# Side-chain substitutions in a minibinder against a Frankiaceae deaminase domain protein

The target was a CMP/dCMP-type deaminase domain-containing protein from Frankiaceae.

Target sequence: MEFPWSLVMSLAWEAYRAGSLPIGAVVLDGSGLPVGQGRSTRHEDIAVPGQLSNTRIAHAEVNALARLPCRGSFQDHVLYTNVEPCCLCMGAALQTGVGALHYAWRDHYGGAATSMVVRNPQISRRGFTVVGPADDVVEAVTGLLITCHYFYRRPGRGAASVAWREERPDLVTLAAQPAVASAISRAVARDTSIDTLIDELHVAVHSHPDPPPWVGS

Starting binder sequence: MSEKRKKEARELMEVWAVFIMNVIYELFEDENGNIVYVRKEDYKDKTEEEIIEEHVEAFFNDPDDDDYDEDLEELMEEFRELLRALLKKYPN

Co-folded model of the target and the binder:
């Protein structure tokens, strides 16, 4: 993975390990320098100045965009995030005045990047650019981590997780494979890098492609 | 709770039971090449009842669920029975 996706995915992996949705975000300035970064902190109670935590609006995009000062021009700035922003995060991007969004995972349930641009004259008049899905590796790893979040980290019957199971039963099957589950569990326990996790997931997927081994015994 | 929502919950219970087995057990290959499921260290000292109730609470006690305050006792008992059968099938 190349920068800035490597930083986005490192942040997403940090969120996963901490028990929050595996979503990261980075804002680049017109020179390509990272000037804001954030991750999901919804399920954490951390005291970091200028960052939200322990609240339903503690989204990765909000935390990244919150690093931009009130004064300035941000039209040449670009927001990168691994999951299509929801309505909250699209509104945050518009309020800061960043000129573009890149995302990797299309969120058919909660994503608002395309719908808000098409349907909102304030947004469409600005020439706000949306690029996504942007990266196949980031998309694949993101999809698997979100699935594991819903089924291992924060189990429940919420509407978002129900919709996820209906849309992506292939990812549910993949996440249920013991080799995949073991790779992620070990990576959490050892605090490994996102790049190491990706290498281990590649091995795990190819070593155990069949149904869960407890079926039929 | 509507019959449609009950059906969705039952389907989710079956999926969830699979993930819970990955939480509780590790896979080992014995000297004969057979796959053996052994409880993880965190679960070796827990009773079956403790394991079952921990996961029933996790699945049914999420305040983000639309049906959180509804009568769920039938579904909870079905999930207990499902988990109990799985734990008996893999007793190590």
């Amino acid at each position: 993975m190349e920068f800035p996706w490597s930083l986005v995915m490192s942040l997403a992996w940090e969120a996963y390990r901490a028990g929050s949705l595996p979503i990261g975000a980075v804002v680049l300035d017109g020179s390509g320098l990272p000037v804001g970064q954030g991750r999901s902190t919804r399920h954490e109670d951390i005291a970091v100045p200028g960052q939200l935590s322990n609240t339903r609006i503690a989204h990765a995009e909000v935390n990244a965009l919150a690093r931009l000062p009130c004064r300035g021009s941000f039209q040449d700035h670009v927001l990168y995030t691994n999951v299509e922003p929801c309505c909250l995060c699209m509104g945050a991007a518009l309020q800061t005045g960043v000129g573009a969004l890149h995302y990797a995972w299309r969120d058919h349930y909660g994503g608002a990047a395309t719908s808000m641009v098409v349907r909102n004259p304030q947004i469409s008049r600005r020439g706000f650019t949306v690029v996504g899905p942007a990266d196949d590796v980031v998309e694949a790893v993101t999809g698997l981590l979100i699935t594991c979040h819903y089924f291992y980290r924060r189990p429940g019957r919420g509407a978002a997780s129900v919709a996820w199971r209906e849309e992506r039963p292939d990812l549910v099957t993949l996440a249920a494979q013991p080799a995949v589950a073991s790779a992620i569990s070990r990576a959490v326990a050892r605090d490994t890098s996102i790049d190491t996790l990706i290498d281990e997931l590649h091995v795990a997927v190819h070593s155990h492609p069949d149904p869960p081994p407890w079926v039929g015994s | 709770m509507s019959e449609k929502r009950k059906k969705e919950a039952r389907e989710l219970m079956e999926v969830w039971a699979v993930f819970i087995m990955n939480v509780i057990y590790e896979l080992f290959e014995d000297e004969n090449g057979n796959i053996v499921y052994v409880r993880k260290e965190d679960y070796k000292d827990k009773t079956e009842e403790e394991i079952i109730e921990e996961h029933v609470e996790a699945f049914f006690n999420d305040p983000d669920d639309d049906d959180y305050d509804e009568d769920l006792e039938e579904l909870m008992e079905e999930f207990r029975e499902l988990l109990r059968a799985l734990l008996k099938k893999y007793p190590n």

All structures and binding outcomes described here were predicted by computation, and none was measured in an experiment.

## 1. L12F

L12F, in the binder's first helix, left predicted binding about the same. Leucine had rested against target R165, and the larger phenylalanine also reached target F151, R157 and V162. Elsewhere, binder D67 lost its salt bridge to target R157, which may have offset the added packing. The starting design remained the current lead.

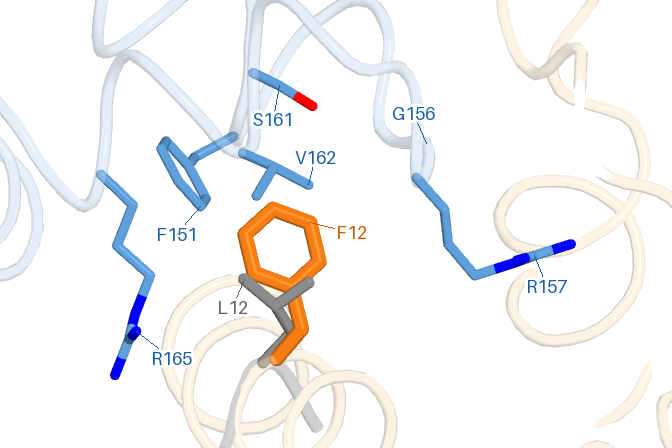
Binder L12F beside target F151, R157, V162 and R165, with the old side chain in gray, the new one in orange and target residues in blue. Dashes in these pictures mark polar contacts in a single prediction; the text goes by what most predictions agree on, which may be fewer bonds.

## 2. Y37M

The calculation neither favored nor disfavored Y37M, in the binder's second strand. Tyrosine had lain against target P213 and W214, whereas methionine touched only W214. The aromatic ring and its contact with the proline therefore seemed dispensable. The substitution was not kept.

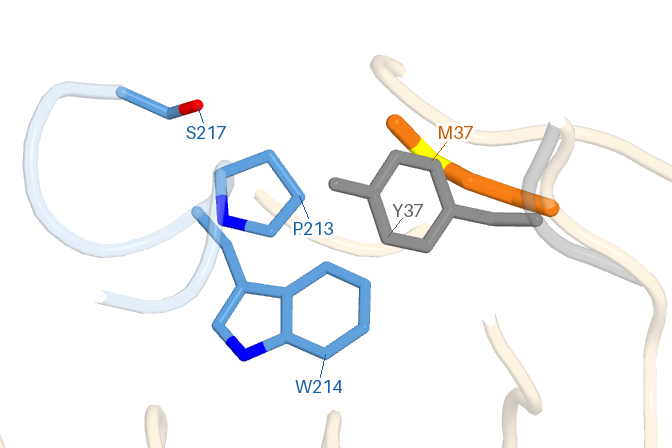
Binder Y37M with target P213, W214 and S217.

## 3. V18W

V18W, in the first helix, brought no appreciable predicted gain or loss. Tryptophan kept valine's contact with target W214 and extended to target A176, but binder Y37 lost its own contact with W214. The bulky ring may simply have traded one interaction for another, and the current lead was unchanged.

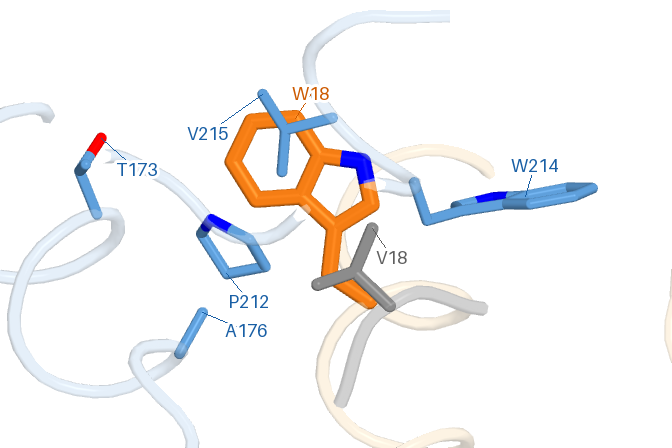
Binder V18W near target A176, P212, W214 and V215.

## 4. W16Q

W16Q, also in the first helix, was predicted to stabilize the complex. Tryptophan had packed against target F151, P155 and G156. Glutamine stayed against P155 and formed a hydrogen bond to the backbone of F151. Other contacts appeared too: binder F59 met target P155, and salt bridges joined binder E11 to target R165 and binder D62 to target R154.

A slim, flexible side chain ending in an amide can reach backbone groups that a rigid ring may only cover. The smaller residue plausibly also let neighboring parts of the binder settle against the target. This variant became the current lead.

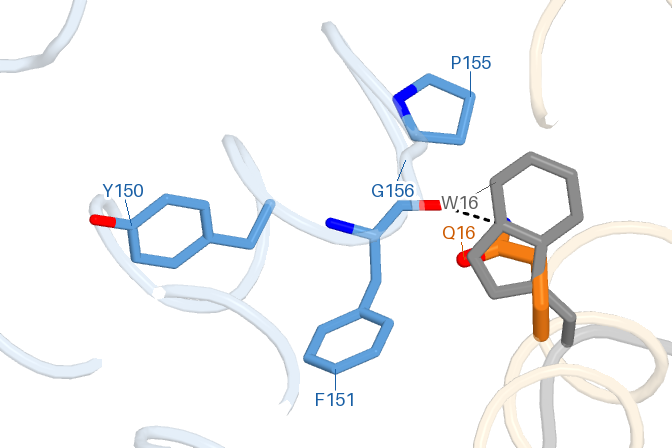
Binder W16Q with target Y150, F151, P155 and G156.

## 5. Y37F

With Y37F, predicted binding stayed level with the current lead. In that design, the strand's tyrosine touched target P212, P213 and W214. Phenylalanine, which lacks the hydroxyl, retained P213 and W214, while binder P63 lost a backbone hydrogen bond to target R56. As with methionine, the position appeared tolerant of a different hydrophobic side chain. Tyrosine stayed.

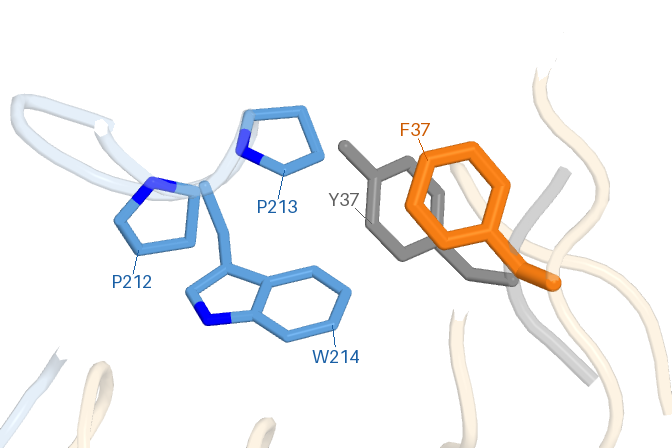
Binder Y37F alongside target P212, P213 and W214.

## 6. F19D

F19D, in the first helix, was strongly disfavored by the calculation. Phenylalanine had occupied a hydrophobic patch formed by target F151, Y152, V172, A175 and A176. The variant could not be placed reliably on the target, so there were no new contacts to interpret. Aspartate probably failed both by removing the ring's packing and by bringing a charge to a surface that could not compensate for the water it would shed. The variant was dropped.

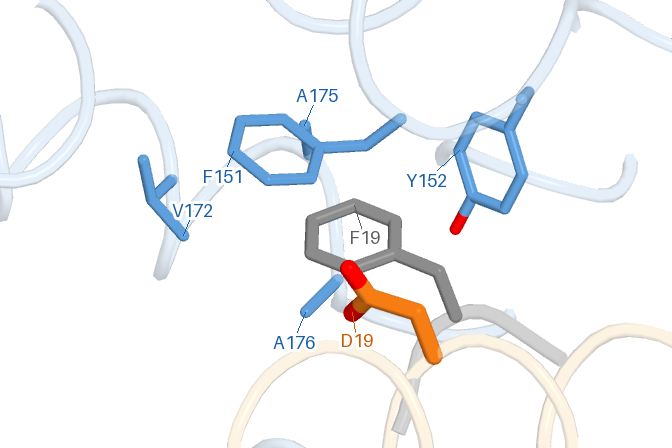
Binder F19D, laid onto the earlier design's pose, with target F151, Y152, V172, A175 and A176.

## 7. L12N, V18I and M21Y

Combining L12N, V18I and M21Y in the first helix gave a poorer predicted binder. In the current lead, L12 packed against target F151, R157 and R165; asparagine instead made a hydrogen bond to R165. Isoleucine at binder position 18 kept target W214 but exchanged V215 for P212, and position 21 shifted from target W214 to P212. Binder Y25 and Y90 also lost contact with W214, although binder L86 gained it and binder N22 met target A181.

Lost hydrophobic packing at position 12 or the rearrangement around target W214 could have been responsible, but this variant could not separate them. None of its substitutions was carried forward.

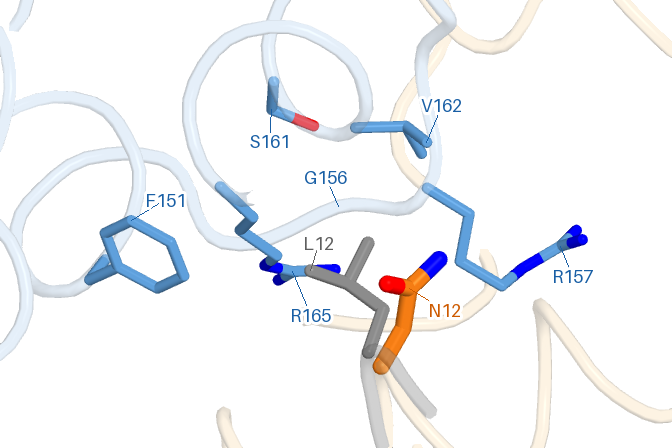
Binder L12N among target F151, R157, V162 and R165.

## 8. V18I

On its own, V18I made essentially no difference to predicted binding. Isoleucine preserved valine's packing against target W214 and V215 and added a backbone hydrogen bond to W214. This suggested that the previous predicted loss arose from L12N, M21Y or the combination. The current lead kept valine.

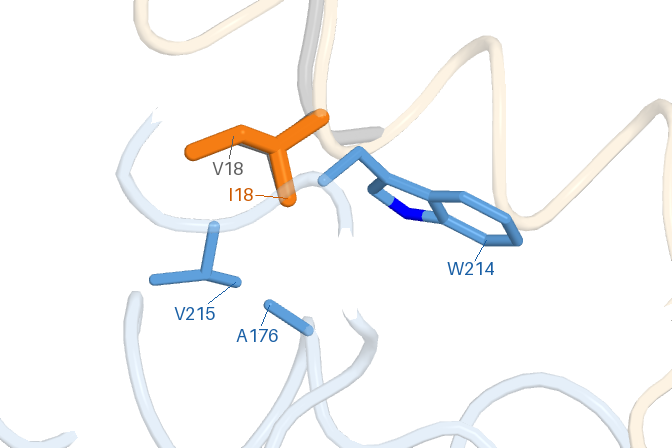
Binder V18I with target A176, W214 and V215.

## 9. E11Y

The first-helix substitution E11Y was neutral in the calculation. Glutamate's salt bridge to target R165 gave way to tyrosine packing on the same arginine, whose flat, charged end can suit either an acid or an aromatic ring. Binder F59 gained a backbone hydrogen bond to target R157, while binder E8, L12 and P63 lost contacts with target V162, F151 and R56, respectively. These exchanges apparently balanced, and glutamate was retained.

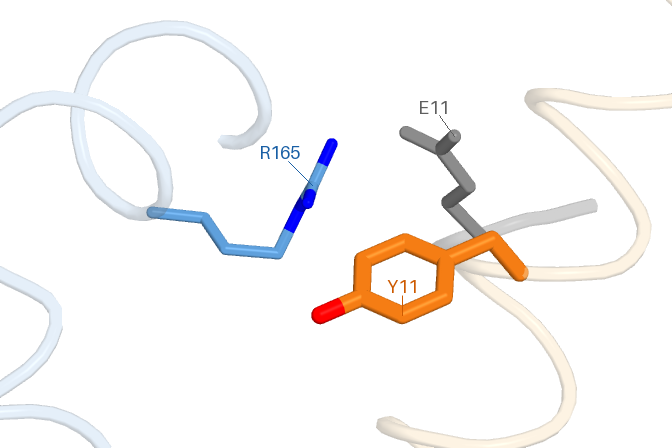
Binder E11Y next to target R165.

## 10. V18A, F19Q and L27P

Together, V18A, F19Q and L27P produced a large predicted loss. No dependable model of the complex emerged. Previously, binder V18 had touched target W214 and V215, F19 had filled the hydrophobic patch, and L27, in the binder's first strand, had leaned on target P178.

A polar residue at position 19 was a likely cause, given F19D. However, alanine also offers less packing surface than valine, and proline can disrupt a strand because it lacks a backbone NH. No single substitution could be blamed, and all were discarded.

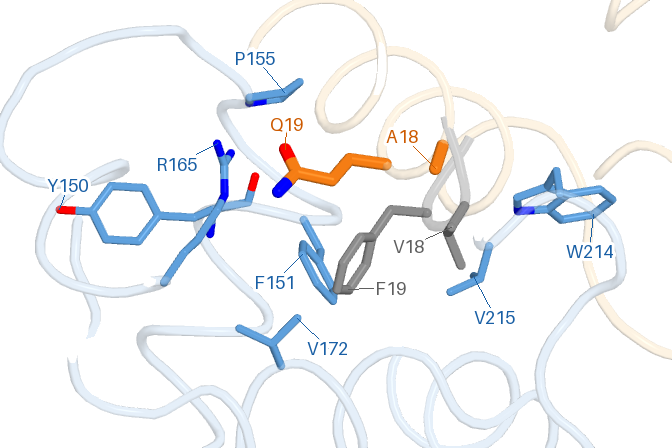
Binder F19Q and V18A with target F151, V172, W214 and V215.

## 11. A9I

A9I, early in the first helix, was favored by the calculation. Alanine had made no persistent contact with the target, whereas isoleucine reached target R157. In addition, binder R5 formed a hydrogen bond to the backbone of R157, and binder L27 touched target P213.

Although arginine is charged at its tip, its hydrocarbon stem offers a surface for nonpolar packing. The longer side chain may have used that surface without giving up an existing interaction. The variant, carrying W16Q and A9I, became the current lead.

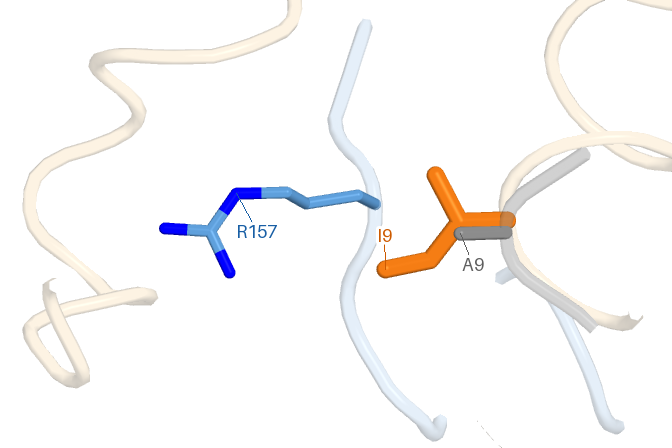
Binder A9I next to target R157.

## 12. A17V

Predicted binding hardly moved with A17V, in the first helix. Valine reached target W214 from a position where alanine had had no stable partner. Meanwhile, binder M21 lost contact with W214, and binder Q16 and V18 came away from target P155 and V215, respectively. The added bulk seemed only to redistribute the packing, so the current lead stood.

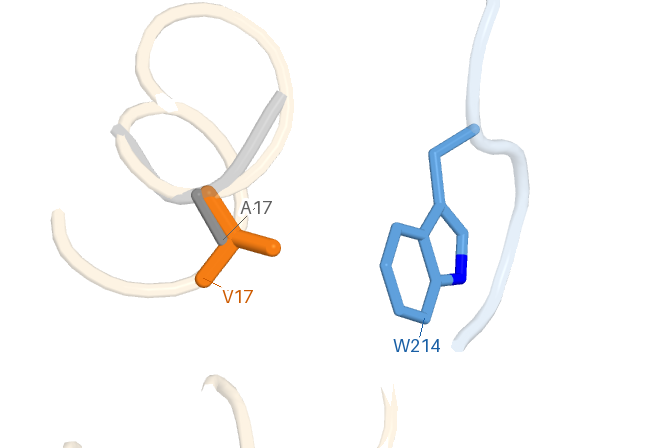
Binder A17V beside target W214.

## 13. E14F, A17V and D62N

The variant combining E14F, A17V and D62N was a better predicted binder. In the first helix, position 14 had no lasting target contact as either glutamate or phenylalanine, and V17 now packed against target V215. In a binder loop, D62 had formed a salt bridge with target R154; asparagine instead hydrogen-bonded to the backbone of target R154 and P155, while binder D64 took up a salt bridge to R154.

Binder E11 and L12 gained packing on target R165 and V162, respectively. L12 lost target F151, and binder N22 and Y25 lost their contacts with target W214.

The loop may have benefited from gripping the target backbone while still pairing a charge with R154. Yet neither D62N nor E14F was tested alone, and A17V, neutral by itself, might have mattered in combination. All three passed into the current lead.

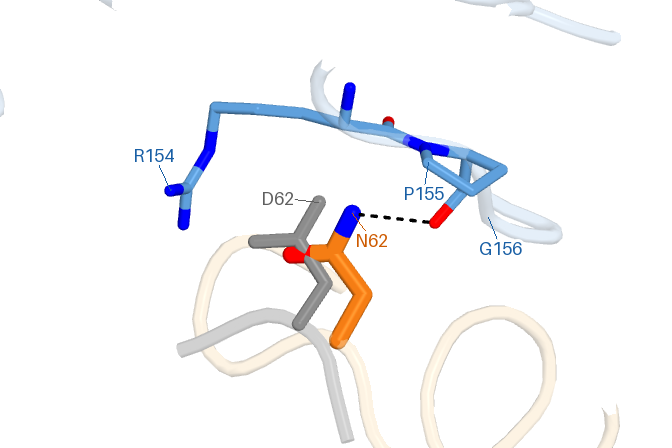
Binder D62N with target R154, P155 and G156.

## 14. R5L, F19G and F60W

R5L, F19G and F60W were together predicted to destabilize the complex severely. The calculation found no trustworthy bound arrangement. In the current lead, binder R5 in the first helix and F60 in the second had each made a hydrogen bond involving backbone atoms with target R157, while F19 covered the hydrophobic patch.

Glycine would leave that patch empty and tends to weaken helices. This fitted the other replacements of F19, although R5L and F60W could also have contributed. The variant was set aside.

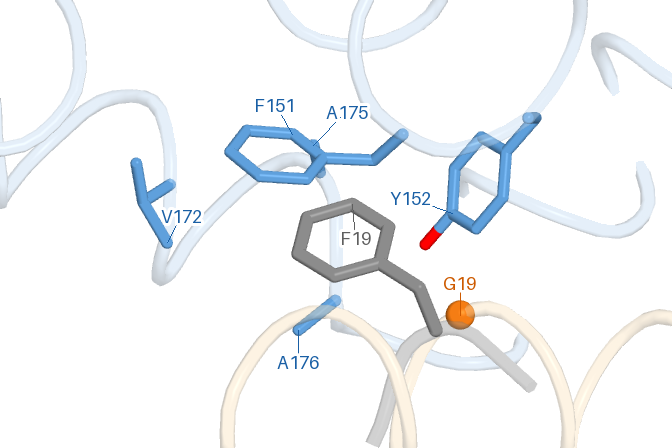
Binder F19G with target F151, Y152, V172, A175 and A176.

## 15. N22Y

N22Y, in the first helix, made a far poorer predicted binder. Asparagine had hydrogen-bonded to target Y152 and the backbone of target A176, while packing against Y152 and A181. Tyrosine packed on target P178 and A181 but made neither bond. Elsewhere, binder L12 regained target F151 and binder D67 bonded to the backbone of target A159, evidently without making up the difference. The short amide probably fitted a polar site whose geometry a long aromatic side chain could not match. Asparagine was kept.

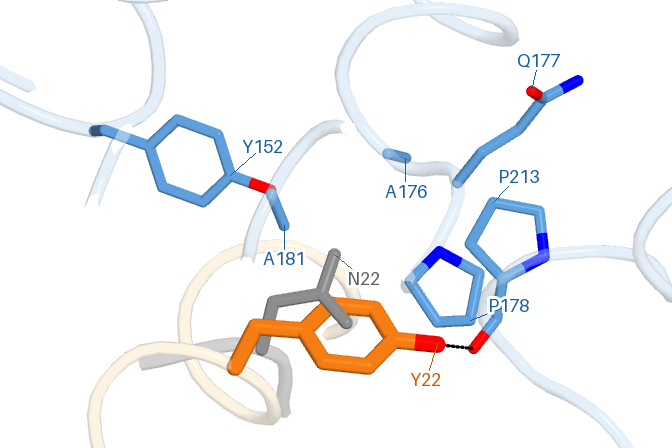
Binder N22Y near target Y152, A176, P178 and A181.

## The resulting design

The best design was variant 13, which carried A9I, E14F, W16Q, A17V and D62N. It was a far better predicted binder than the starting design, and its interface was modelled with confidence.

Final binder sequence: MSEKRKKEIRELMFVQVVFIMNVIYELFEDENGNIVYVRKEDYKDKTEEEIIEEHVEAFFNNPDDDDYDEDLEELMEEFRELLRALLKKYPN

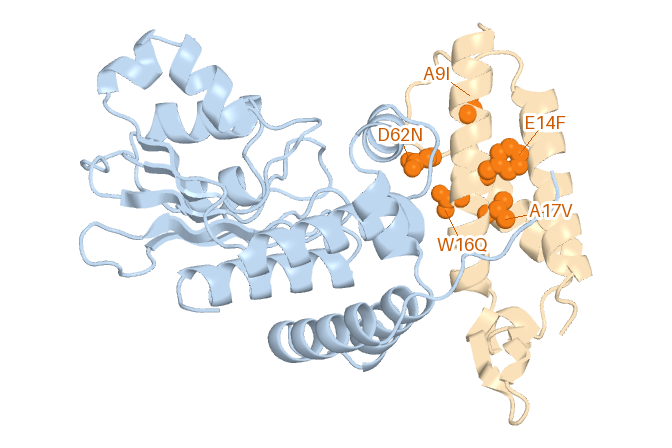
The whole final complex, with the target in pale blue, the binder in pale orange and side chains that differ from the start as orange spheres.

## What the predictions favored against this target

The predictions favored a first helix presenting F19 to the hydrophobic patch around target F151 and Y152, with the small amide of binder N22 bonding to target Y152 and A176. They preferred glutamine to tryptophan at binder position 16, beside the backbone of target F151, and isoleucine to alanine at position 9, against target R157. Position 12 accepted either leucine or phenylalanine near target R165.

In the preferred design, binder N62 and D65 hydrogen-bonded to the backbone of the target loop spanning R154 to G158. Acidic binder residues met target arginines: E11 with R165, D64 with R42 and R154, and D69 with R157. The individual value of these contacts was not established.

Single hydrophobic substitutions at binder positions 17, 18 and 37, around target W214, offered no predicted gain. The changes to avoid, according to the calculations, were a charged residue at position 19, probably a polar residue or glycine there as well, and a bulky ring in place of N22.